The target is an ABM domain-containing protein from an unclassified Candidatus Aminicenantes bacterium, and the sequence shown may be one domain of it.

Target sequence: MNLRVGRRTGFMIPNPADTKNPSKTRGENMFARVTTLPFLVEKYDEGVRIFKESVVPAAKAQKGFRAAFLLGNRKDGRGLALTFWDDEASAVANEENLYYQEQLIKFLPNFTSDPIREGFEVVVEAR

The starting binder, a 64-residue minibinder with two helices: PPSPEEIEERVDRILAREIERRLSQYLRSNTDSSWKDYVRLYRRLSREFKRLYRRFRKMLEAAQ

A model of the two together, with the target as the first chain:
């Protein structure tokens, strides 16, 4: 019997070369949570402040946090919050522990419409 | 700008959607769960969201 068969079927001790495929810069893809922040134009700066002073520090305390960006268009008040997590389970965990909802509610008085939340696997990353 | 009443309705609507999202996720992940577990989760979420709503109301009042 050839013991190498178990290694080819992905058993417990993977070959580092197999887990470091050149087409993959990371082992498992990050997961992004994207939330529309449709600010009233006159509340745009307040929205930016809340994200910077409340969302970012709280997000950094959540397990699996990777990065956060707030995109904005000052002309019409449209914002787009992007938070990046180690995996989908990490993002789901901070929705289940109510971190996400606690931060979201702080913005609601400043919106023109309802926020929309969507989740995405990060399938391409470039710097 | 939205009235205080419109803001409150938005808060209620969004929190209700968050409860529904959590319950739907729970059912998909726990296909063999009992009805008792579902009701327990619903009650827990309702309590937590009432707490968040009261905090929001206090925050809004302090900003006035």
């Amino acid at each position: 019997m050839n013991l190498r068969v178990g290694r080819r079927t992905g058993f417990m001790i993977p070959n580092p070369a197999d887990t470091k495929n050149p087409s993959k810069t990371r082992g498992e893809n990050m997961f992004a949570r994207v939330t529309t922040l449709p600010f009233l134009v006159e509340k745009y700066d307040e929205g930016v402040r809340i994200f910077k002073e409340s969302v970012v520090p709280a997000a950094k305390a959540q397990k699996g946090f990777r990065a956060a960006f707030l995109l904005g268009n000052r002309k019409d008040g449209r914002g787009l919050a992007l938070t990046f997590w180690d995996d989908e389970a990490s993002a789901v965990a901070n929705e289940e522990n109510l971190y996400y909802q606690e931060q979201l509610i702080k913005f609601l008085p400043n919106f023109t419409s309802d926020p929309i939340r969507e989740g995405f696997e990060v399938v391409v990353e470039a710097r | 700008p939205p009235s205080p009443e419109e803001i409150e309705e938005r808060v209620d609507r969004i929190l209700a959607r968050e409860i529904e999202r959590r319950l739907s996720q729970y059912l998909r992940s726990n296909t063999d769960s009992s009805w008792k577990d579902y009701v327990r989760l619903y009650r827990r979420l309702s309590r937590e969201f009432k707490r968040l709503y009261r905090r929001f109301r206090k925050m809004l009042e302090a900003a006035q």

The site runs along a mostly helical stretch of the target, from V92 to P109, then through a loop to the strand residue R117. Every structure and binding outcome here is computed rather than measured. Each trial mutates the incumbent, the best design so far, and is compared with it.

## Trial 1: E48K and F49Q

What do E48K and F49Q do in the binder's second helix? The variant is predicted to bind more weakly. Both original residues rest against target L98, but the variant cannot be placed reliably, so its contacts are unknown.

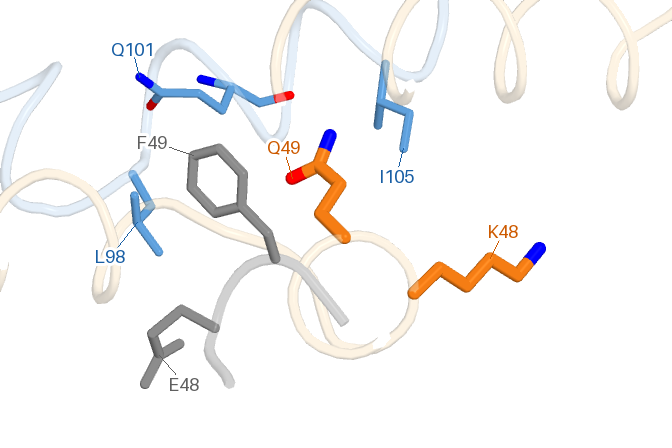
E48K and F49Q, overlaid on the earlier pose near target L98, Q101 and I105, with old side chains gray, new ones orange and target residues blue. These views use one predicted model apiece and draw its polar contacts as dashes; only those that persist from model to model count as bonds in the text.

## Trial 2: E48K and F49E

What if E48K is paired with F49E instead? Predicted affinity is again lower than the incumbent's, and the pose is uncertain. A polar residue at 49 may cover the hydrophobic target L98 poorly, but the shared E48K could equally be responsible.

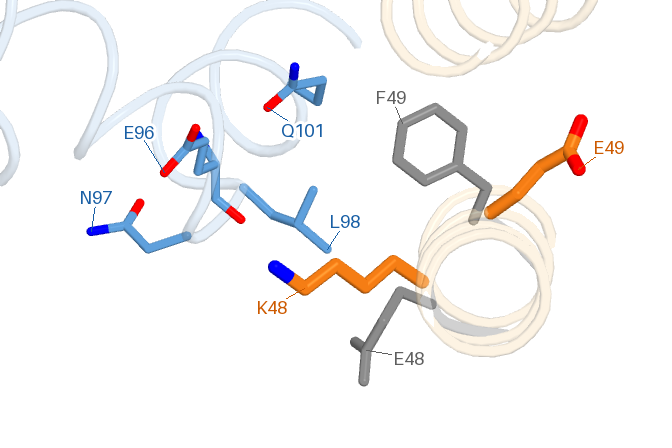
E48K and F49E, overlaid on the earlier pose near target E96, N97, L98 and Q101.

## Trial 3: Q25R

How does Q25R, in the first helix, fare? It is favored by the calculation and enters the incumbent. The glutamine has no lasting contact, whereas arginine reaches target V92. As the binder shifts, its R21 hydrogen-bonds to the backbone of target R117, and its R22 forms a salt bridge with target E96. A long, positive side chain plausibly suits this acidic neighborhood.

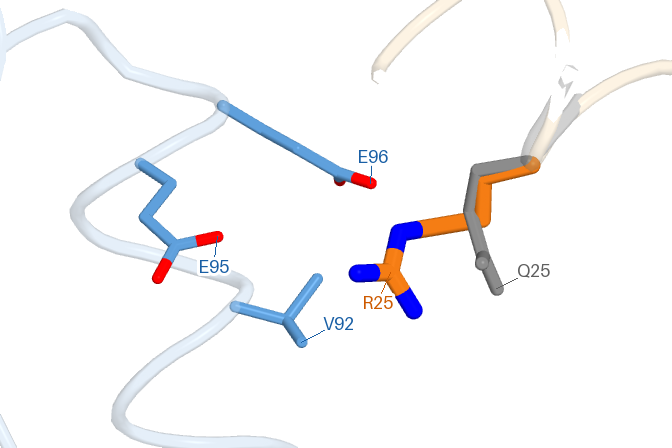
Q25R near target V92, E95 and E96, with the old binder overlaid on the new pose.

## Trial 4: E48Q and R55K

What comes of E48Q with R55K? The pair is predicted to bind more tightly, and both mutations are carried forward. The pose moves, yet position 48 still touches target L98 and position 55 still pairs with target E102. These contacts do not explain the gain, and neither mutation can be credited alone.

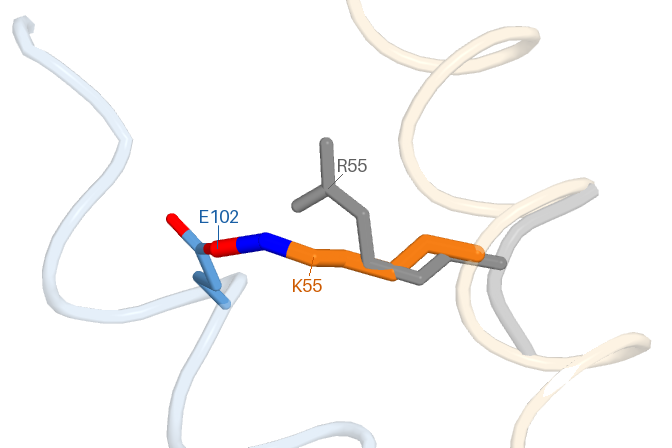
R55K beside target E102.

## Trial 5: I7F and R21K

How do I7F and R21K affect the first helix? The variant is expected to be a much weaker binder. F7 touches target L108 as well as P109, but K21 loses arginine's packing and backbone hydrogen bond with target R117 while remaining near its like charge. Binder R10 also loses contact with target L108 and F111, perhaps crowded by the new ring.

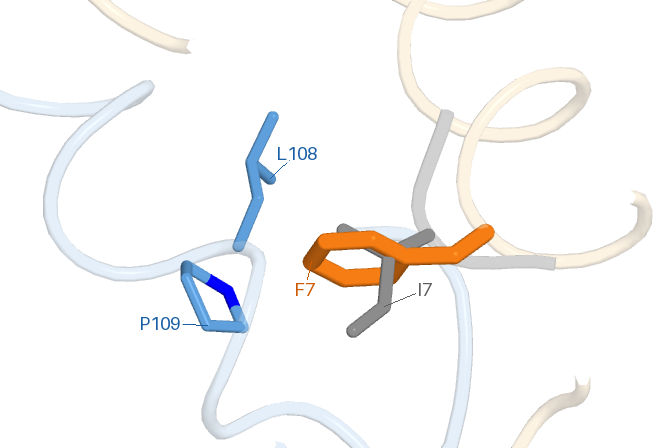
I7F beside target L108 and P109.

## Trial 6: R25H

What happens with R25H? It is disfavored by the calculation. In the incumbent, R25 lies against target V92 and forms salt bridges with E95 and E96. Histidine, shorter and mostly neutral, keeps none of these, and binder R22 loses its bridge to target E96.

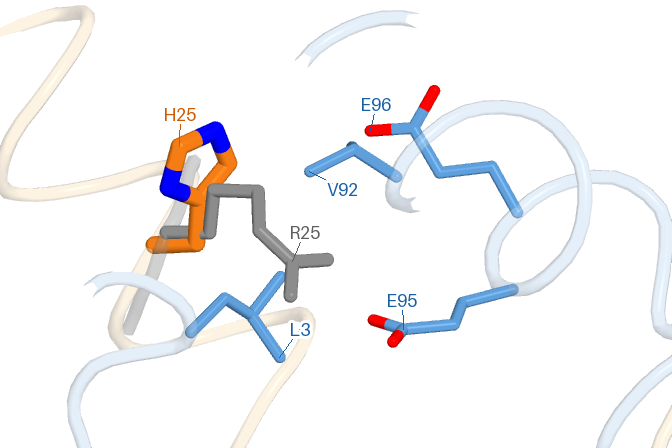
R25H near target L3, V92, E95 and E96.

## Trial 7: F56K

What does F56K do in the second helix? Predicted affinity is far lower. Phenylalanine covers target I105 and P109, while lysine leaves P109 and lies against E102 and I105. Binder I14, R22 and F49 lose contacts too. A charge probably suits this hydrophobic patch poorly.

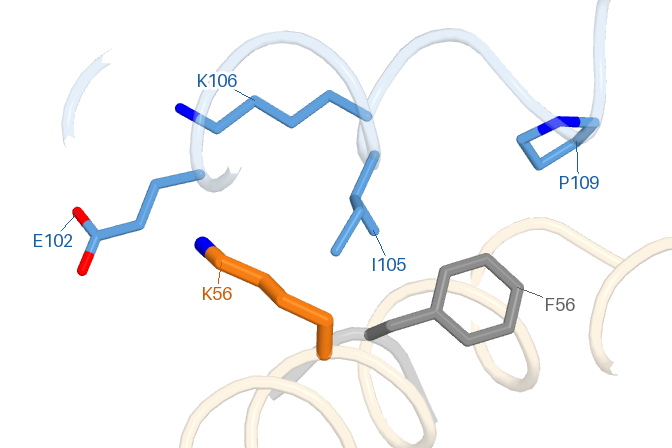
F56K among target E102, I105, K106 and P109.

## Trial 8: R25E

And if R25E reverses the charge at 25? The variant is predicted to bind more weakly. Glutamate makes no persistent contact, and binder R22 again parts from target E96. Since glutamine and histidine also trail arginine, lost reach and positive charge are a likelier common cause than repulsion.

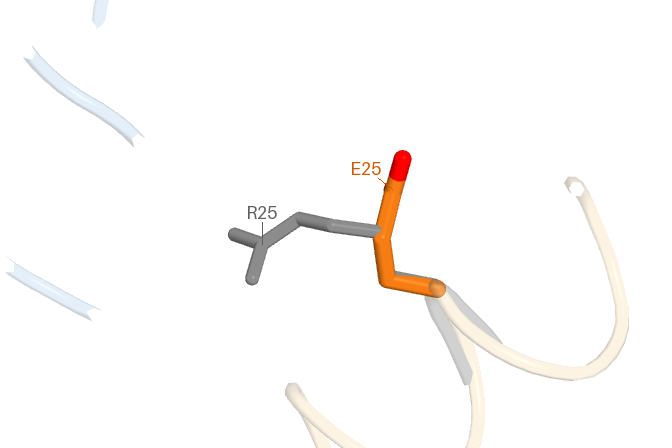
R25E, with the old binder overlaid on the new pose and no target residue close enough to draw.

## Trial 9: P2A and K55N

How does the binder respond to P2A with K55N? The calculation disfavors the pair. In the binder's opening loop, P2 touches target L40, while K55 pairs with target E102. Neither shorter replacement holds a contact, and the binder adopts a different pose. Either loss could matter.

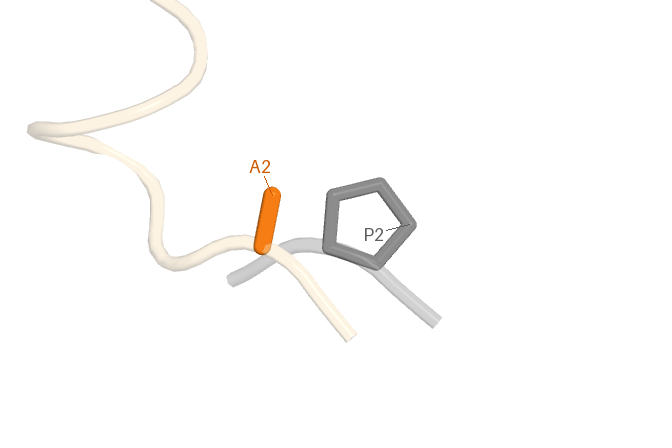
P2A, with the old binder overlaid on the new pose and no target residue within drawing range.

## Trial 10: K55L

What about K55L on its own? It is expected to be a far weaker binder. Leucine gives up the salt bridge to target E102 and only grazes I105. The shifted binder gains some contacts, but its I14, R22 and R25 lose theirs with target D114, E96 and V92, respectively. The cost may lie partly in this rearrangement.

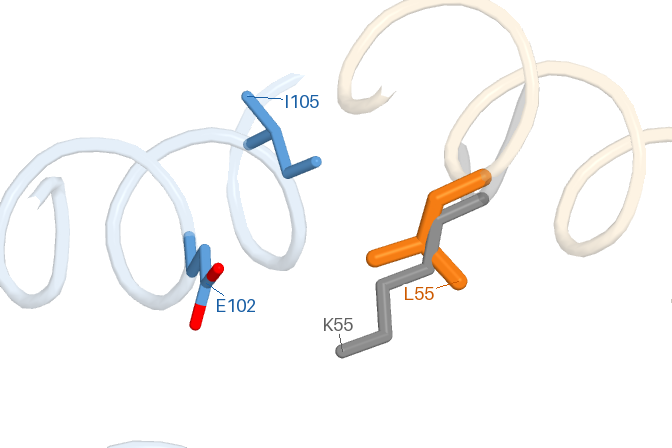
K55L beside target E102 and I105.

## Trial 11: R13K and L52E

Where do R13K and L52E lead? Predicted affinity is much lower. Originally R13 pairs with target D114 and L52 rests on target E102, but no dependable pose emerges for the variant. Lysine preserves the charge at 13, whereas glutamate at 52 would face another acid, making L52E the likelier, though unproven, cause.

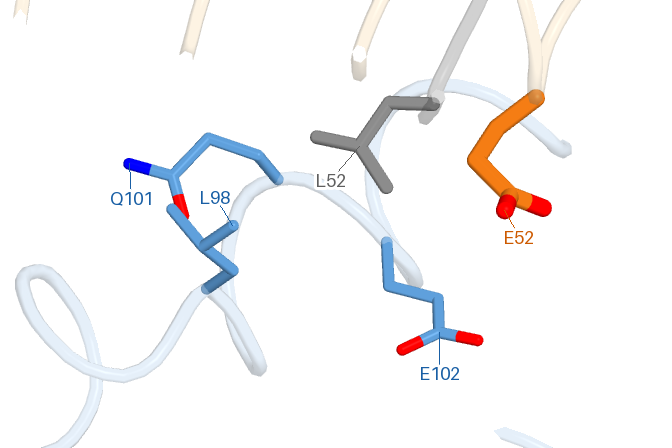
L52E, overlaid on the earlier pose near target L98, Q101 and E102.

## Trial 12: V11L and F56L

What follows from V11L together with F56L? The variant is predicted to bind more tightly and becomes the incumbent. L11 adds target I105 to valine's contact with L108, while L56 leaves P109 and merely brushes I105. Binder P2, I7 and R10 gain contacts as I14, R17 and E18 lose some. Enlarging one hydrophobic residue while shrinking another may improve the fit, though their effects cannot be separated.

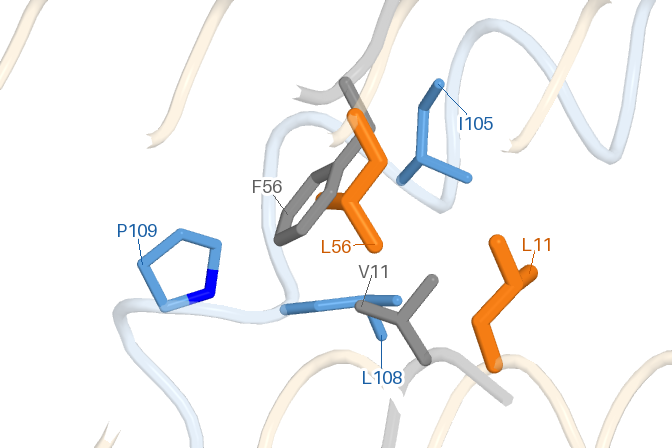
V11L and F56L beside target I105, L108 and P109.

## Trial 13: R10Q

What is the effect of R10Q? It is strongly disfavored by the calculation. R10 lies along the target loop, hydrogen-bonds to the backbone of L108, F111 and S113, and forms a salt bridge with D114. Glutamine retains none of this, and the pose changes. Arginine's long, charged side chain, rich in hydrogen-bond donors, appears to anchor the binder.

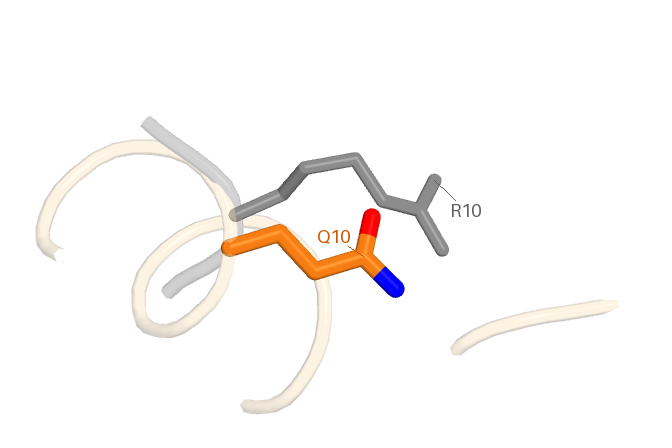
R10Q, with the old binder overlaid on the new pose and no target residue near enough to show.

## Trial 14: K55L with L11 and L56

How does K55L fare in the current incumbent? Predicted affinity is about the same, so K55 stays. The salt bridge goes again, but leucine now nestles against target E102 and I105, and binder L52 and L56 also settle on I105. With the smaller residue at 56, packing may compensate for the lost charge pair.

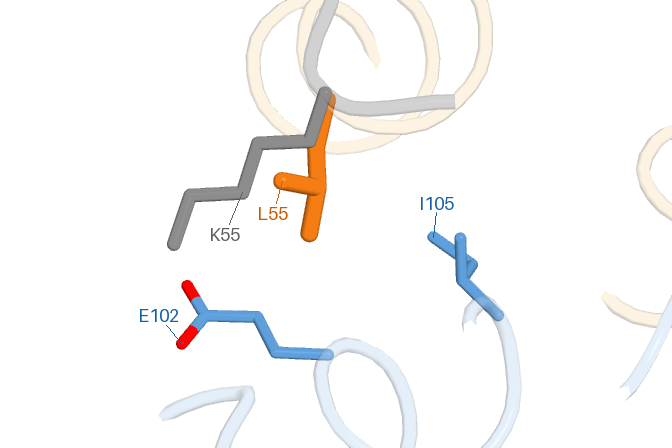
K55L next to target E102 and I105.

## Trial 15: I7Y and L56I

What do I7Y and L56I bring? The variant is predicted to bind far more weakly. Y7 keeps isoleucine's contacts with target L108 and P109, and I56 engages target I105 and K106. Despite gains elsewhere, binder P2 leaves target P109 and R10 leaves target L108. This echoes trial 5, suggesting that a ring at 7 displaces R10, though both trials include another mutation.

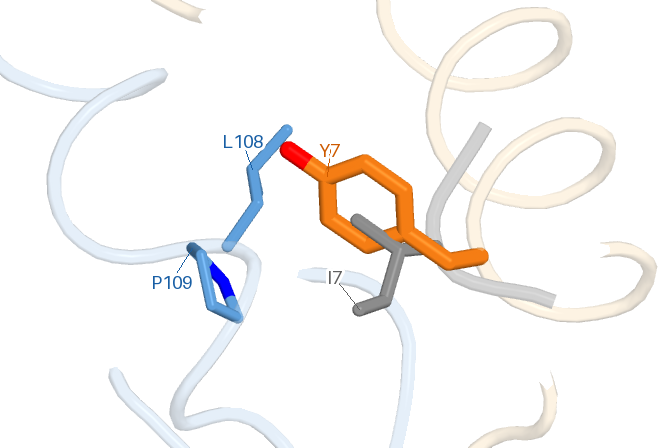
I7Y beside target L108 and P109, with the old binder overlaid on the new pose.

## Trial 16: E18L and Q48R

What results from E18L with Q48R? The pair is expected to be a much weaker binder, and its pose is unresolved. Although near the like-charged target E95, E18 hydrogen-bonds to target Q101 and pairs with R117, which leucine cannot do. Q48R also brings a positive charge beside target L98, so the cause remains open.

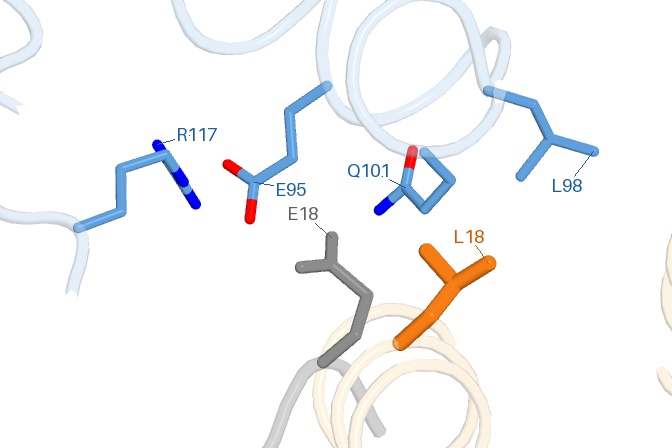
E18L among target E95, L98, Q101 and R117.

## What the target wants

The best design comes from trial 12 and carries V11L, Q25R, E48Q, R55K and F56L. Its predicted affinity is far higher than the start's, and its interface is modelled with confidence.

Final sequence: PPSPEEIEERLDRILAREIERRLSRYLRSNTDSSWKDYVRLYRRLSRQFKRLYRKLRKMLEAAQ

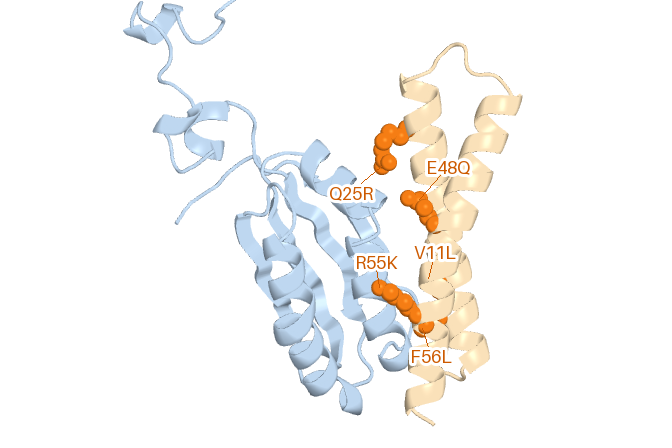
The final complex, with the target pale blue, the binder pale orange and side chains that differ from the start as orange spheres.

The predictions favor arginine at binder position 10, against the target loop around D114, and at 25, near target V92 and E96. Between them, they favor aliphatic residues over target I105, L108 and P109, with I7, L11, I14 and M59 providing the cover and leucine at 56 favored alongside L11. Lysine at 55 pairs with target E102, and leucine matches it only in the design with L11 and L56.

The calculations argue against shortening or neutralizing either of those arginines, and against lysine at 56. Evidence from paired mutations is less certain, but it favors keeping E18 and R21 by target R117, and Q48, F49 and L52 over target L98. It also suggests avoiding aromatic rings at 7, positive charge at 48, polar residues at 49 and an acid at 52.